The starting design is a nanobody, and it has no dependable position on its target, a DUF721 domain-containing protein from Endomicrobium. Every structure here is computed rather than measured, and each change in binding is a prediction of how well the modelled interface holds together.

Target sequence: MSWTRSEEIISLLKKNLGLDEDFFTIRKIWEKEIGIGGTEIYGYKSGTIFVQTQSSAASFELTARKKEIIKKLNQYIGSSKIKNIKVKIK

Starting design: QVQLQESGGGLVQAGGSLRLSCAASGTSVSRHIVGWYRQAPGKEREFVATISSSGKTEYADSVKGRFTISRDNAKNTVYLQMNSLKPEDTAVYYCAVLIVRLRGGEELELYWGQGTQVTVSS

Backbone model:
Amino acid sequence: MSWTRSEEIISLLKKNLGLDEDFFTIRKIWEKEIGIGGTEIYGYKSGTIFVQTQSSAASFELTARKKEIIKKLNQYIGSSKIKNIKVKIK
Amino acid sequence: QVQLQESGGGLVQAGGSLRLSCAASGTSVSRHIVGWYRQAPGKEREFVATISSSGKTEYADSVKGRFTISRDNAKNTVYLQMNSLKPEDTAVYYCAVLIVRLRGGEELELYWGQGTQVTVSS
């Protein structure tokens, strides 16, 4: 398969930013099943989900439920690859 | 060592008021996010209110307009003023602080107080 140079650069950026198939699967499950309003997943790399929020309440909930959320997400994807969640407060 | 001590709970008639206090030691309430949560018997712990380091506040819909969170930095204390209390507000109220331990806010630590009972009689 032959790629243009711009497609190769875009693929490399997606890999470096953690924007792969796992990321999009996790984001879909997050939005549909986790139900913590005001949160947005912006990356997934090396087993760590990166979440951002402007809400102090969401930050508390994510931190308090971190282990529960990781367990639930791993159950939905059928693996144990998710290890951690890191929260950026905007 | 971070410690949070709630006080001000008690028994009050419906329509009454209480002010809860959360005195902190081992950390500064002015630099972190502090919140109040509550847990009624047989129910999950639920969000009540938060105040950020910048003073931005958030409230659960069920308490908006009745409860006010505030902070006294000189006393290192956060308050929850609860007005127009209802029997449904009966719960153990917990203070909590969310502390950033790493640069960039990527590692958050959550500390809870021991709780104070609020009982609202009809």

Residues are numbered sequentially along each chain, not by an antibody scheme. All swaps are in the nanobody, and each design is built on and compared with the incumbent, the best design so far.

What happens when G105L and L110N are made together in CDR3?

Result: The pair is predicted to be damaging. A flexible glycine gains a greasy side chain, while a leucine becomes a polar amide. The nanobody is not reliably placed before or after, so contacts cannot explain the decline. The starting design remains the incumbent.

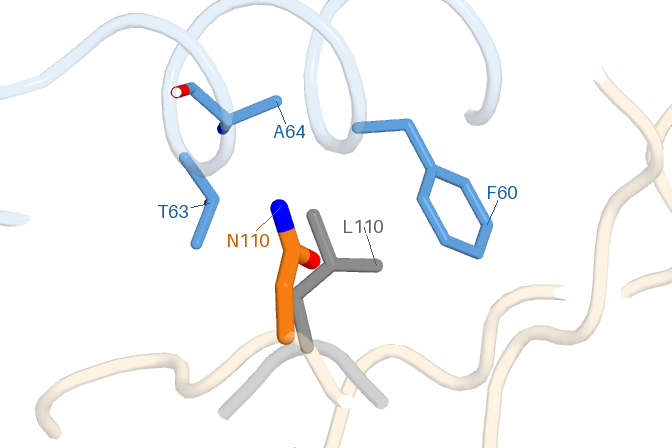
L110N near the target's F60, T63 and A64, with the old side chain in gray, the new one in orange and target residues in blue. Throughout, dashed lines are the polar contacts of just the one model drawn; the text follows the consensus of the predictions, so the two can differ.

How does the design respond to I33L and V34M in CDR1?

Result: This design is expected to be a weaker binder. Both swaps keep hydrophobic character but remove a branch next to the backbone, so they mainly alter shape and flexibility. With placement still uncertain, neither can be singled out, and both are dropped.

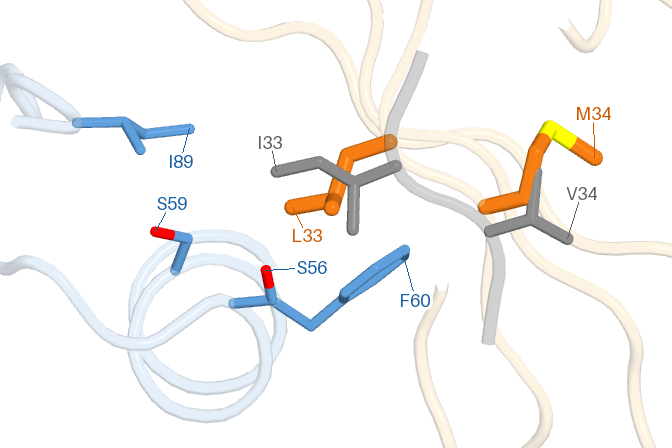
I33L and V34M with the target's S56, S59, F60 and I89.

What do A96S and G105E do in CDR3?

Result: Together they are predicted to be damaging. Serine adds a hydroxyl at the base of the loop, and glutamate adds negative charge farther along. No trustworthy interface emerges to show which matters, and the incumbent stays.

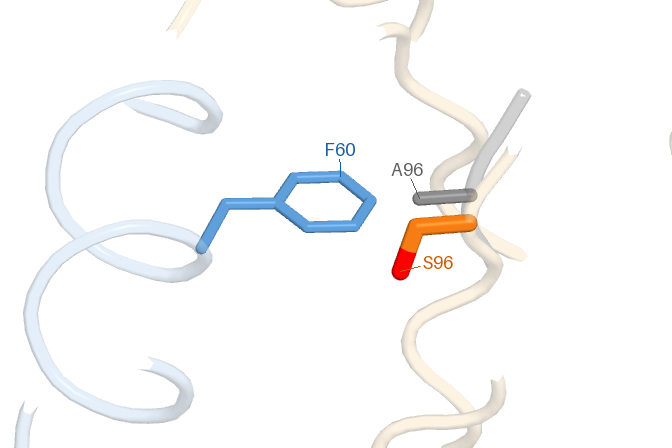
A96S beside the target's F60.

What follows from combining E58Y in CDR2 with V100P in CDR3?

Result: Weaker binding is expected. Tyrosine replaces a carboxylate with a large neutral ring, while proline restricts the backbone and removes a hydrogen-bond donor. Either might be costly, but the complex is too poorly defined to say. Neither is kept.

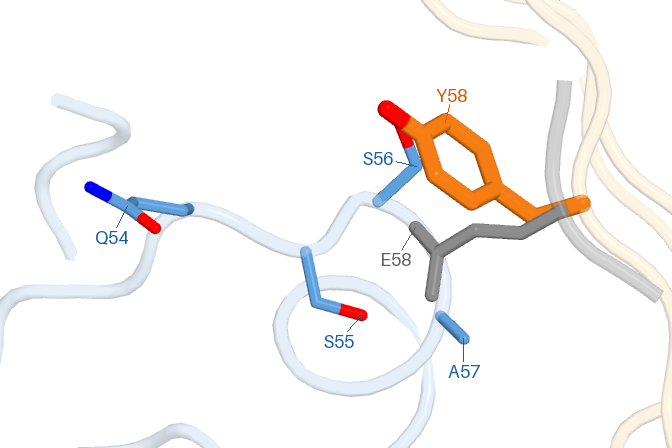
E58Y with the target's Q54, S55, S56 and A57.

How do A96M and L110Y, at opposite ends of CDR3, affect the design?

Result: The combination is predicted to be damaging. Both side chains grow, which can help when there is a hollow to fill and hurt when space is tight. The nanobody again finds no settled position, so the cause is unclear and the incumbent is unchanged.

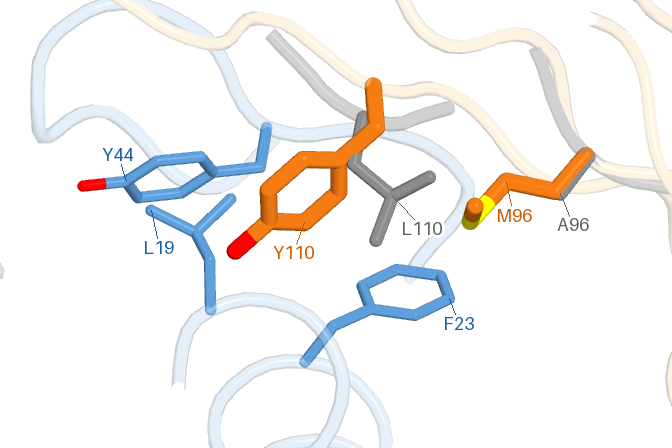
L110Y and A96M with the target's L19, F23 and Y44, the old binder laid onto the new pose.

What is the effect of I33Y in CDR1 together with L98Q in CDR3?

Result: A weaker binder is expected. Two aliphatic side chains give way to ones with polar tips, which are harder to bury without hydrogen-bond partners. That is only a possible reason, since neither design docks convincingly. Both swaps are discarded.

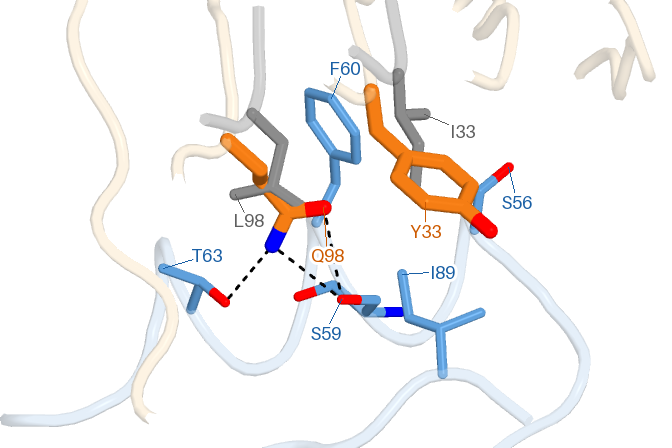
L98Q and I33Y with the target's S56, S59, F60, T63 and I89.

What comes of V100I and L108N in CDR3?

Result: The pair is predicted to be advantageous, and this design becomes the incumbent. The nanobody now takes up a defined position. Its I100 brushes the target's V87, and its N108 lies lightly against the target's T63 and V87. Isoleucine offers a little more nonpolar surface than valine, and asparagine may suit the edge of a strand, where backbone groups need polar partners. These light contacts hardly explain the gain by themselves, and the credit cannot be divided between the swaps.

In this arrangement, the nanobody's I33, L98 and L110 gather around F60 on a target helix. The nanobody's E58 meets the start of that helix, while CDR3 forms hydrogen bonds through its backbone to K86 on a target strand.

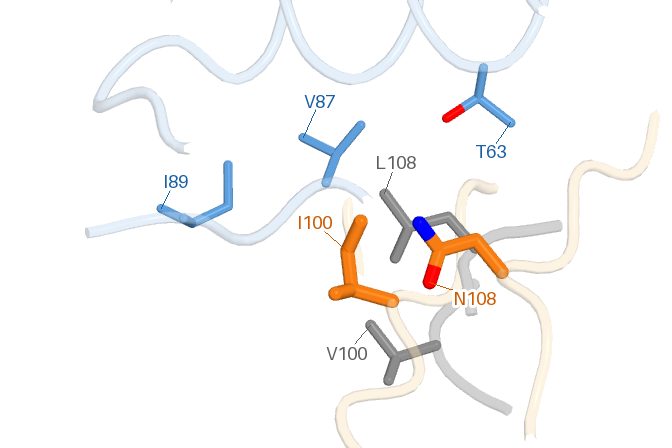
L108N and V100I with the target's T63, V87 and I89.

How does the design fare with I33L in CDR1 and G104H in CDR3?

Result: These swaps are predicted to be tolerated, with binding about unchanged. L33 rests against the target's S56, F60 and I89 just as I33 does, suggesting that an aliphatic side chain of the same size can do the same job. G104 only grazes the target's K86, and H104 has no lasting contact with the target. With no clear gain, the incumbent keeps I33 and G104.

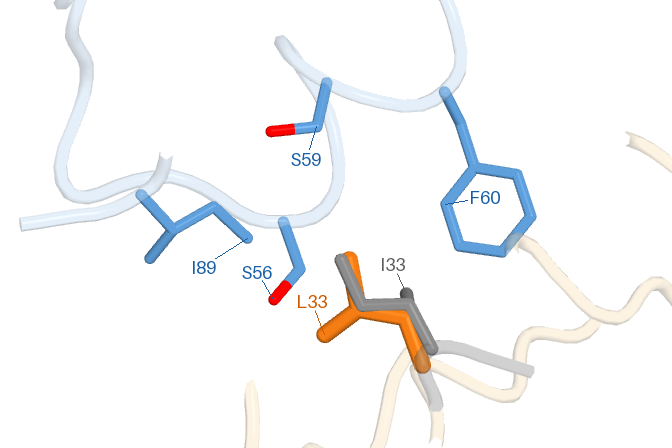
I33L with the target's S56, S59, F60 and I89.

What does L98W alone do in CDR3?

Result: It is predicted to be severely damaging. In the incumbent, L98 nestles against S59, F60 and T63 on the target helix. With tryptophan there, the nanobody can no longer be placed reliably. The likely reason is that the rigid double ring is too large for a space that leucine fits, so hydrophobic character alone is not enough. L98 stays.

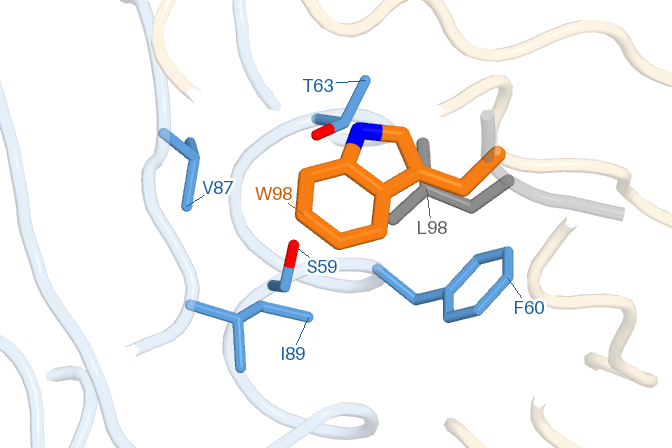
L98W with the target's S59, F60, T63, V87 and I89.

What happens with E58R in CDR2 and E106L in CDR3?

Result: This design is expected to be a much weaker binder. The incumbent's E58 lies against the target's S55, hydrogen-bonds to it, and also bonds to the backbone of the target's S56 and A57. The first turn of a helix exposes backbone NH groups that suit a carboxylate, whereas arginine is positive and a donor itself. The nanobody's E106 bonds to the target's K86 through its own backbone, which leucine could in principle also do.

After the swaps, the defined binding position is lost. Chemistry points toward E58R, though this design does not separate the two. Both glutamates are retained.

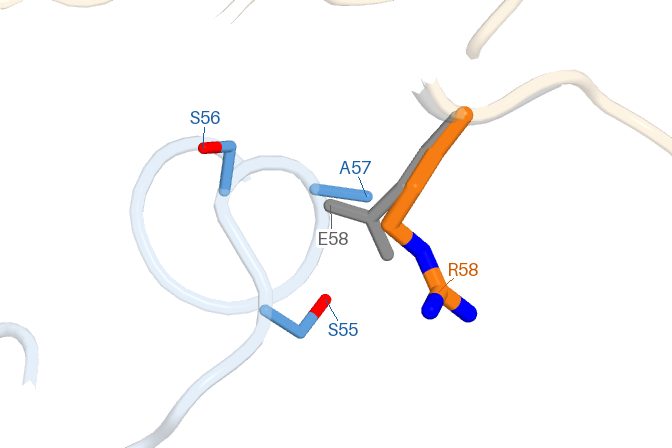
E58R with the target's S55, S56 and A57, the variant laid onto the earlier design's pose.

How does I33F in CDR1 compare with the incumbent?

Result: The swap is predicted to be highly damaging. I33 fits among the target's S56, F60 and I89, bridging helix and strand, but with F33 the docking becomes uncertain. Since leucine preserves those contacts, the trouble is probably the size and flat shape of the ring. I33 is kept.

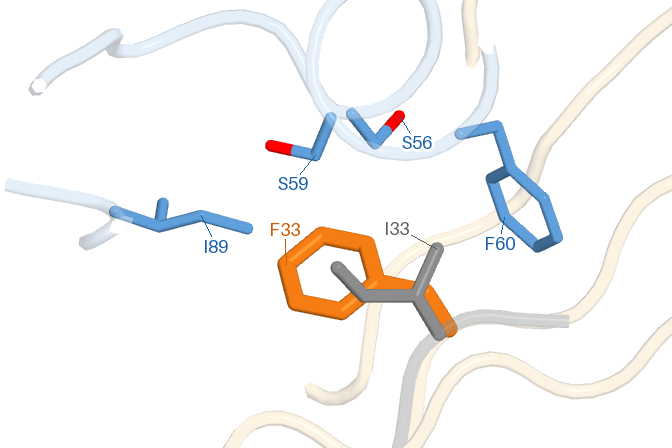
I33F with the target's S56, S59, F60 and I89.

What do R103K and N108H change in CDR3?

Result: Much weaker binding is expected. The incumbent's R103 makes a backbone hydrogen bond to the target's K86, and its N108 lightly meets the target's T63 and V87. The new design has no well-defined interface. Lysine preserves the positive charge but lacks arginine's broad hydrogen-bonding tip, and histidine is bulkier than asparagine. Either could disturb the loop against the target strand, and neither is carried forward.

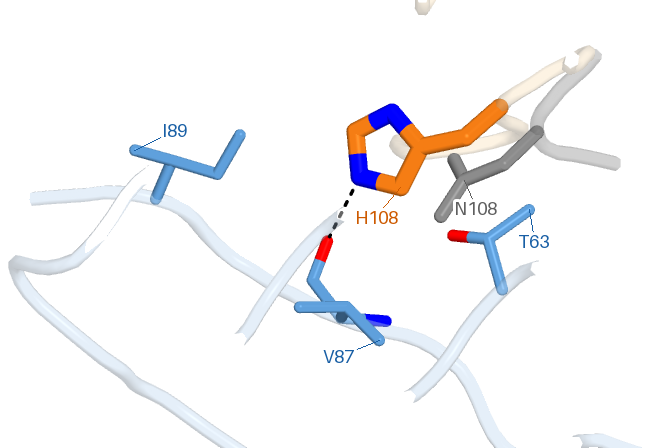
N108H with the target's T63, V87 and I89.

What is the effect of E58D on its own in CDR2?

Result: A large loss is predicted, making this a much weaker binder. The hydrogen bonds from E58 to the target's S55 and the backbone of its S56 and A57 give way to an unsettled complex. Aspartate keeps the charge but is one carbon shorter, so it probably cannot reach the start of the helix while the rest of the nanobody stays seated. Together with the tyrosine and arginine designs, this suggests a need for both glutamate's charge and its length. E58 remains.

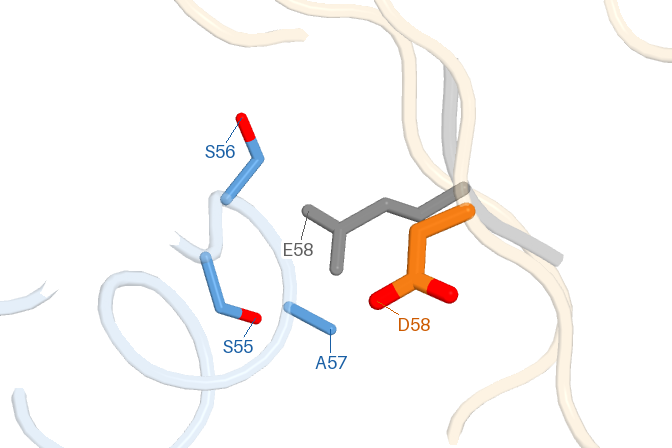
E58D with the target's S55, S56 and A57.

How do I33V in CDR1 and L110S in CDR3 play out together?

Result: The pair is predicted to be strongly damaging. In the incumbent, I33 contacts the target's S56, F60 and I89, while L110 covers the target's F60, T63 and A64. Both swaps remove nonpolar surface from around that phenylalanine, and the nanobody loses its defined position. An underfilled hydrophobic patch is a plausible cause, although each swap's share is unknown. The incumbent stands.

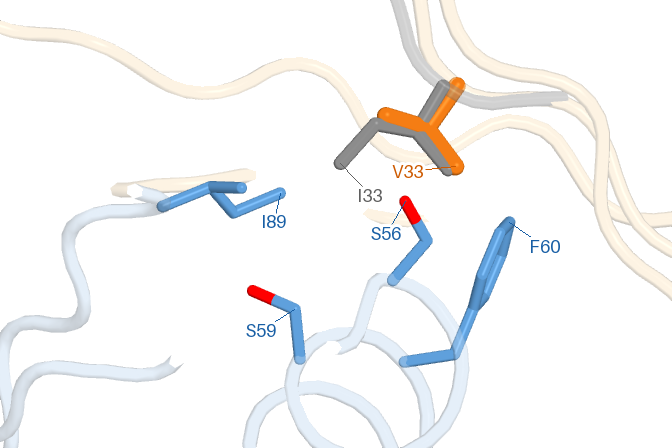
I33V with the target's S56, S59, F60 and I89.

What follows from S52H in CDR2 and G104E in CDR3?

Result: A stronger binder is expected, and it takes over as the incumbent. The nanobody's S52 only skims the target's S56, whereas H52 reaches lightly to the target's I89 as well, perhaps extending the covered surface. E104 gives up glycine's faint contact with the target's K86 and finds no consistent partner. Its charge may suit the nearby target lysines, but the contacts do not establish which swap helps.

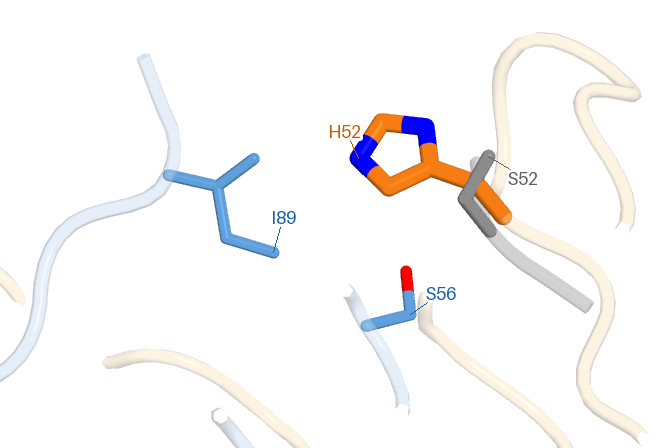
S52H with the target's S56 and I89.

What does G105E alone do in CDR3?

Result: It is predicted to be highly advantageous, and this design becomes the incumbent. Neither G105 nor E105 holds a persistent contact with the target, and the gains appear elsewhere. The nanobody's E104 now lies against the target's F50, while its N108 rests on the target's K86 and hydrogen-bonds to the backbone of the target's V87.

Replacing glycine may narrow the loop's range of shapes and help seat its neighbours, and the added negative charge may complement this lysine-rich surface. The same swap is part of a weaker design when paired with A96S in the starting sequence, so its value may depend on the residues around it.

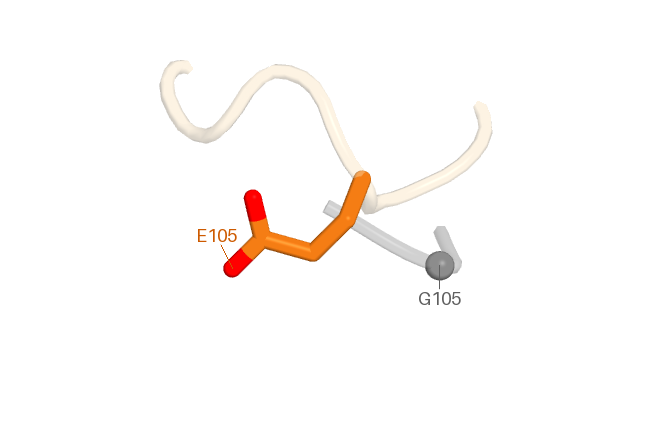
G105E, with no target residue close enough to be drawn.

This last design is the best overall. It carries S52H, V100I, G104E, G105E and L108N and is expected to be a much stronger binder than the starting design, though its modelled interface is only moderately certain.

Final design: QVQLQESGGGLVQAGGSLRLSCAASGTSVSRHIVGWYRQAPGKEREFVATIHSSGKTEYADSVKGRFTISRDNAKNTVYLQMNSLKPEDTAVYYCAVLIIRLREEEENELYWGQGTQVTVSS

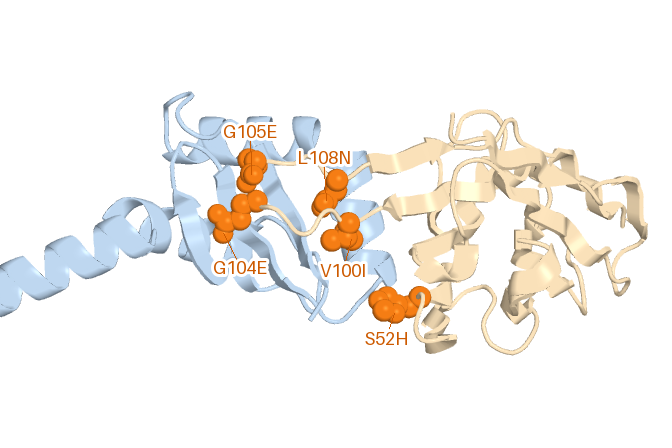
The whole final complex, with the target in pale blue, the binder in pale orange and the side chains that differ from the start as orange spheres.

For this target, the predictions favor a closely fitted hydrophobic cover over its F60. The nanobody supplies this with I33, A96, L98 and L110, supported by Y37 and T50, while its F47 meets the target's A57 and its H52 meets the target's I89. Nanobody position 33 suits isoleucine and appears to accept leucine, and position 98 suits leucine. Large aromatic rings at either are best avoided. Leucine is also the preferred choice at 110, though its replacements are only tested alongside other swaps.

At the start of the target helix, the models favor a full-length glutamate at nanobody position 58, where even aspartate is disfavored. Nearby, the nanobody's K56 bonds to the backbone of the target's Q54.

Along the target strand, they favor a CDR3 that offers backbone hydrogen bonds to K86 from R101, R103 and E106, with I100 retained and a compact polar asparagine at 108 to meet the backbone of the target's V87. Acidic side chains complete the modelled fit: the nanobody's E104 forms a salt bridge with the target's K45, and its E107 forms one with the target's K66 while hydrogen-bonding to the target's N84. In this setting, glutamate is also favored over glycine at nanobody position 105, apparently for its effect on the rest of the loop.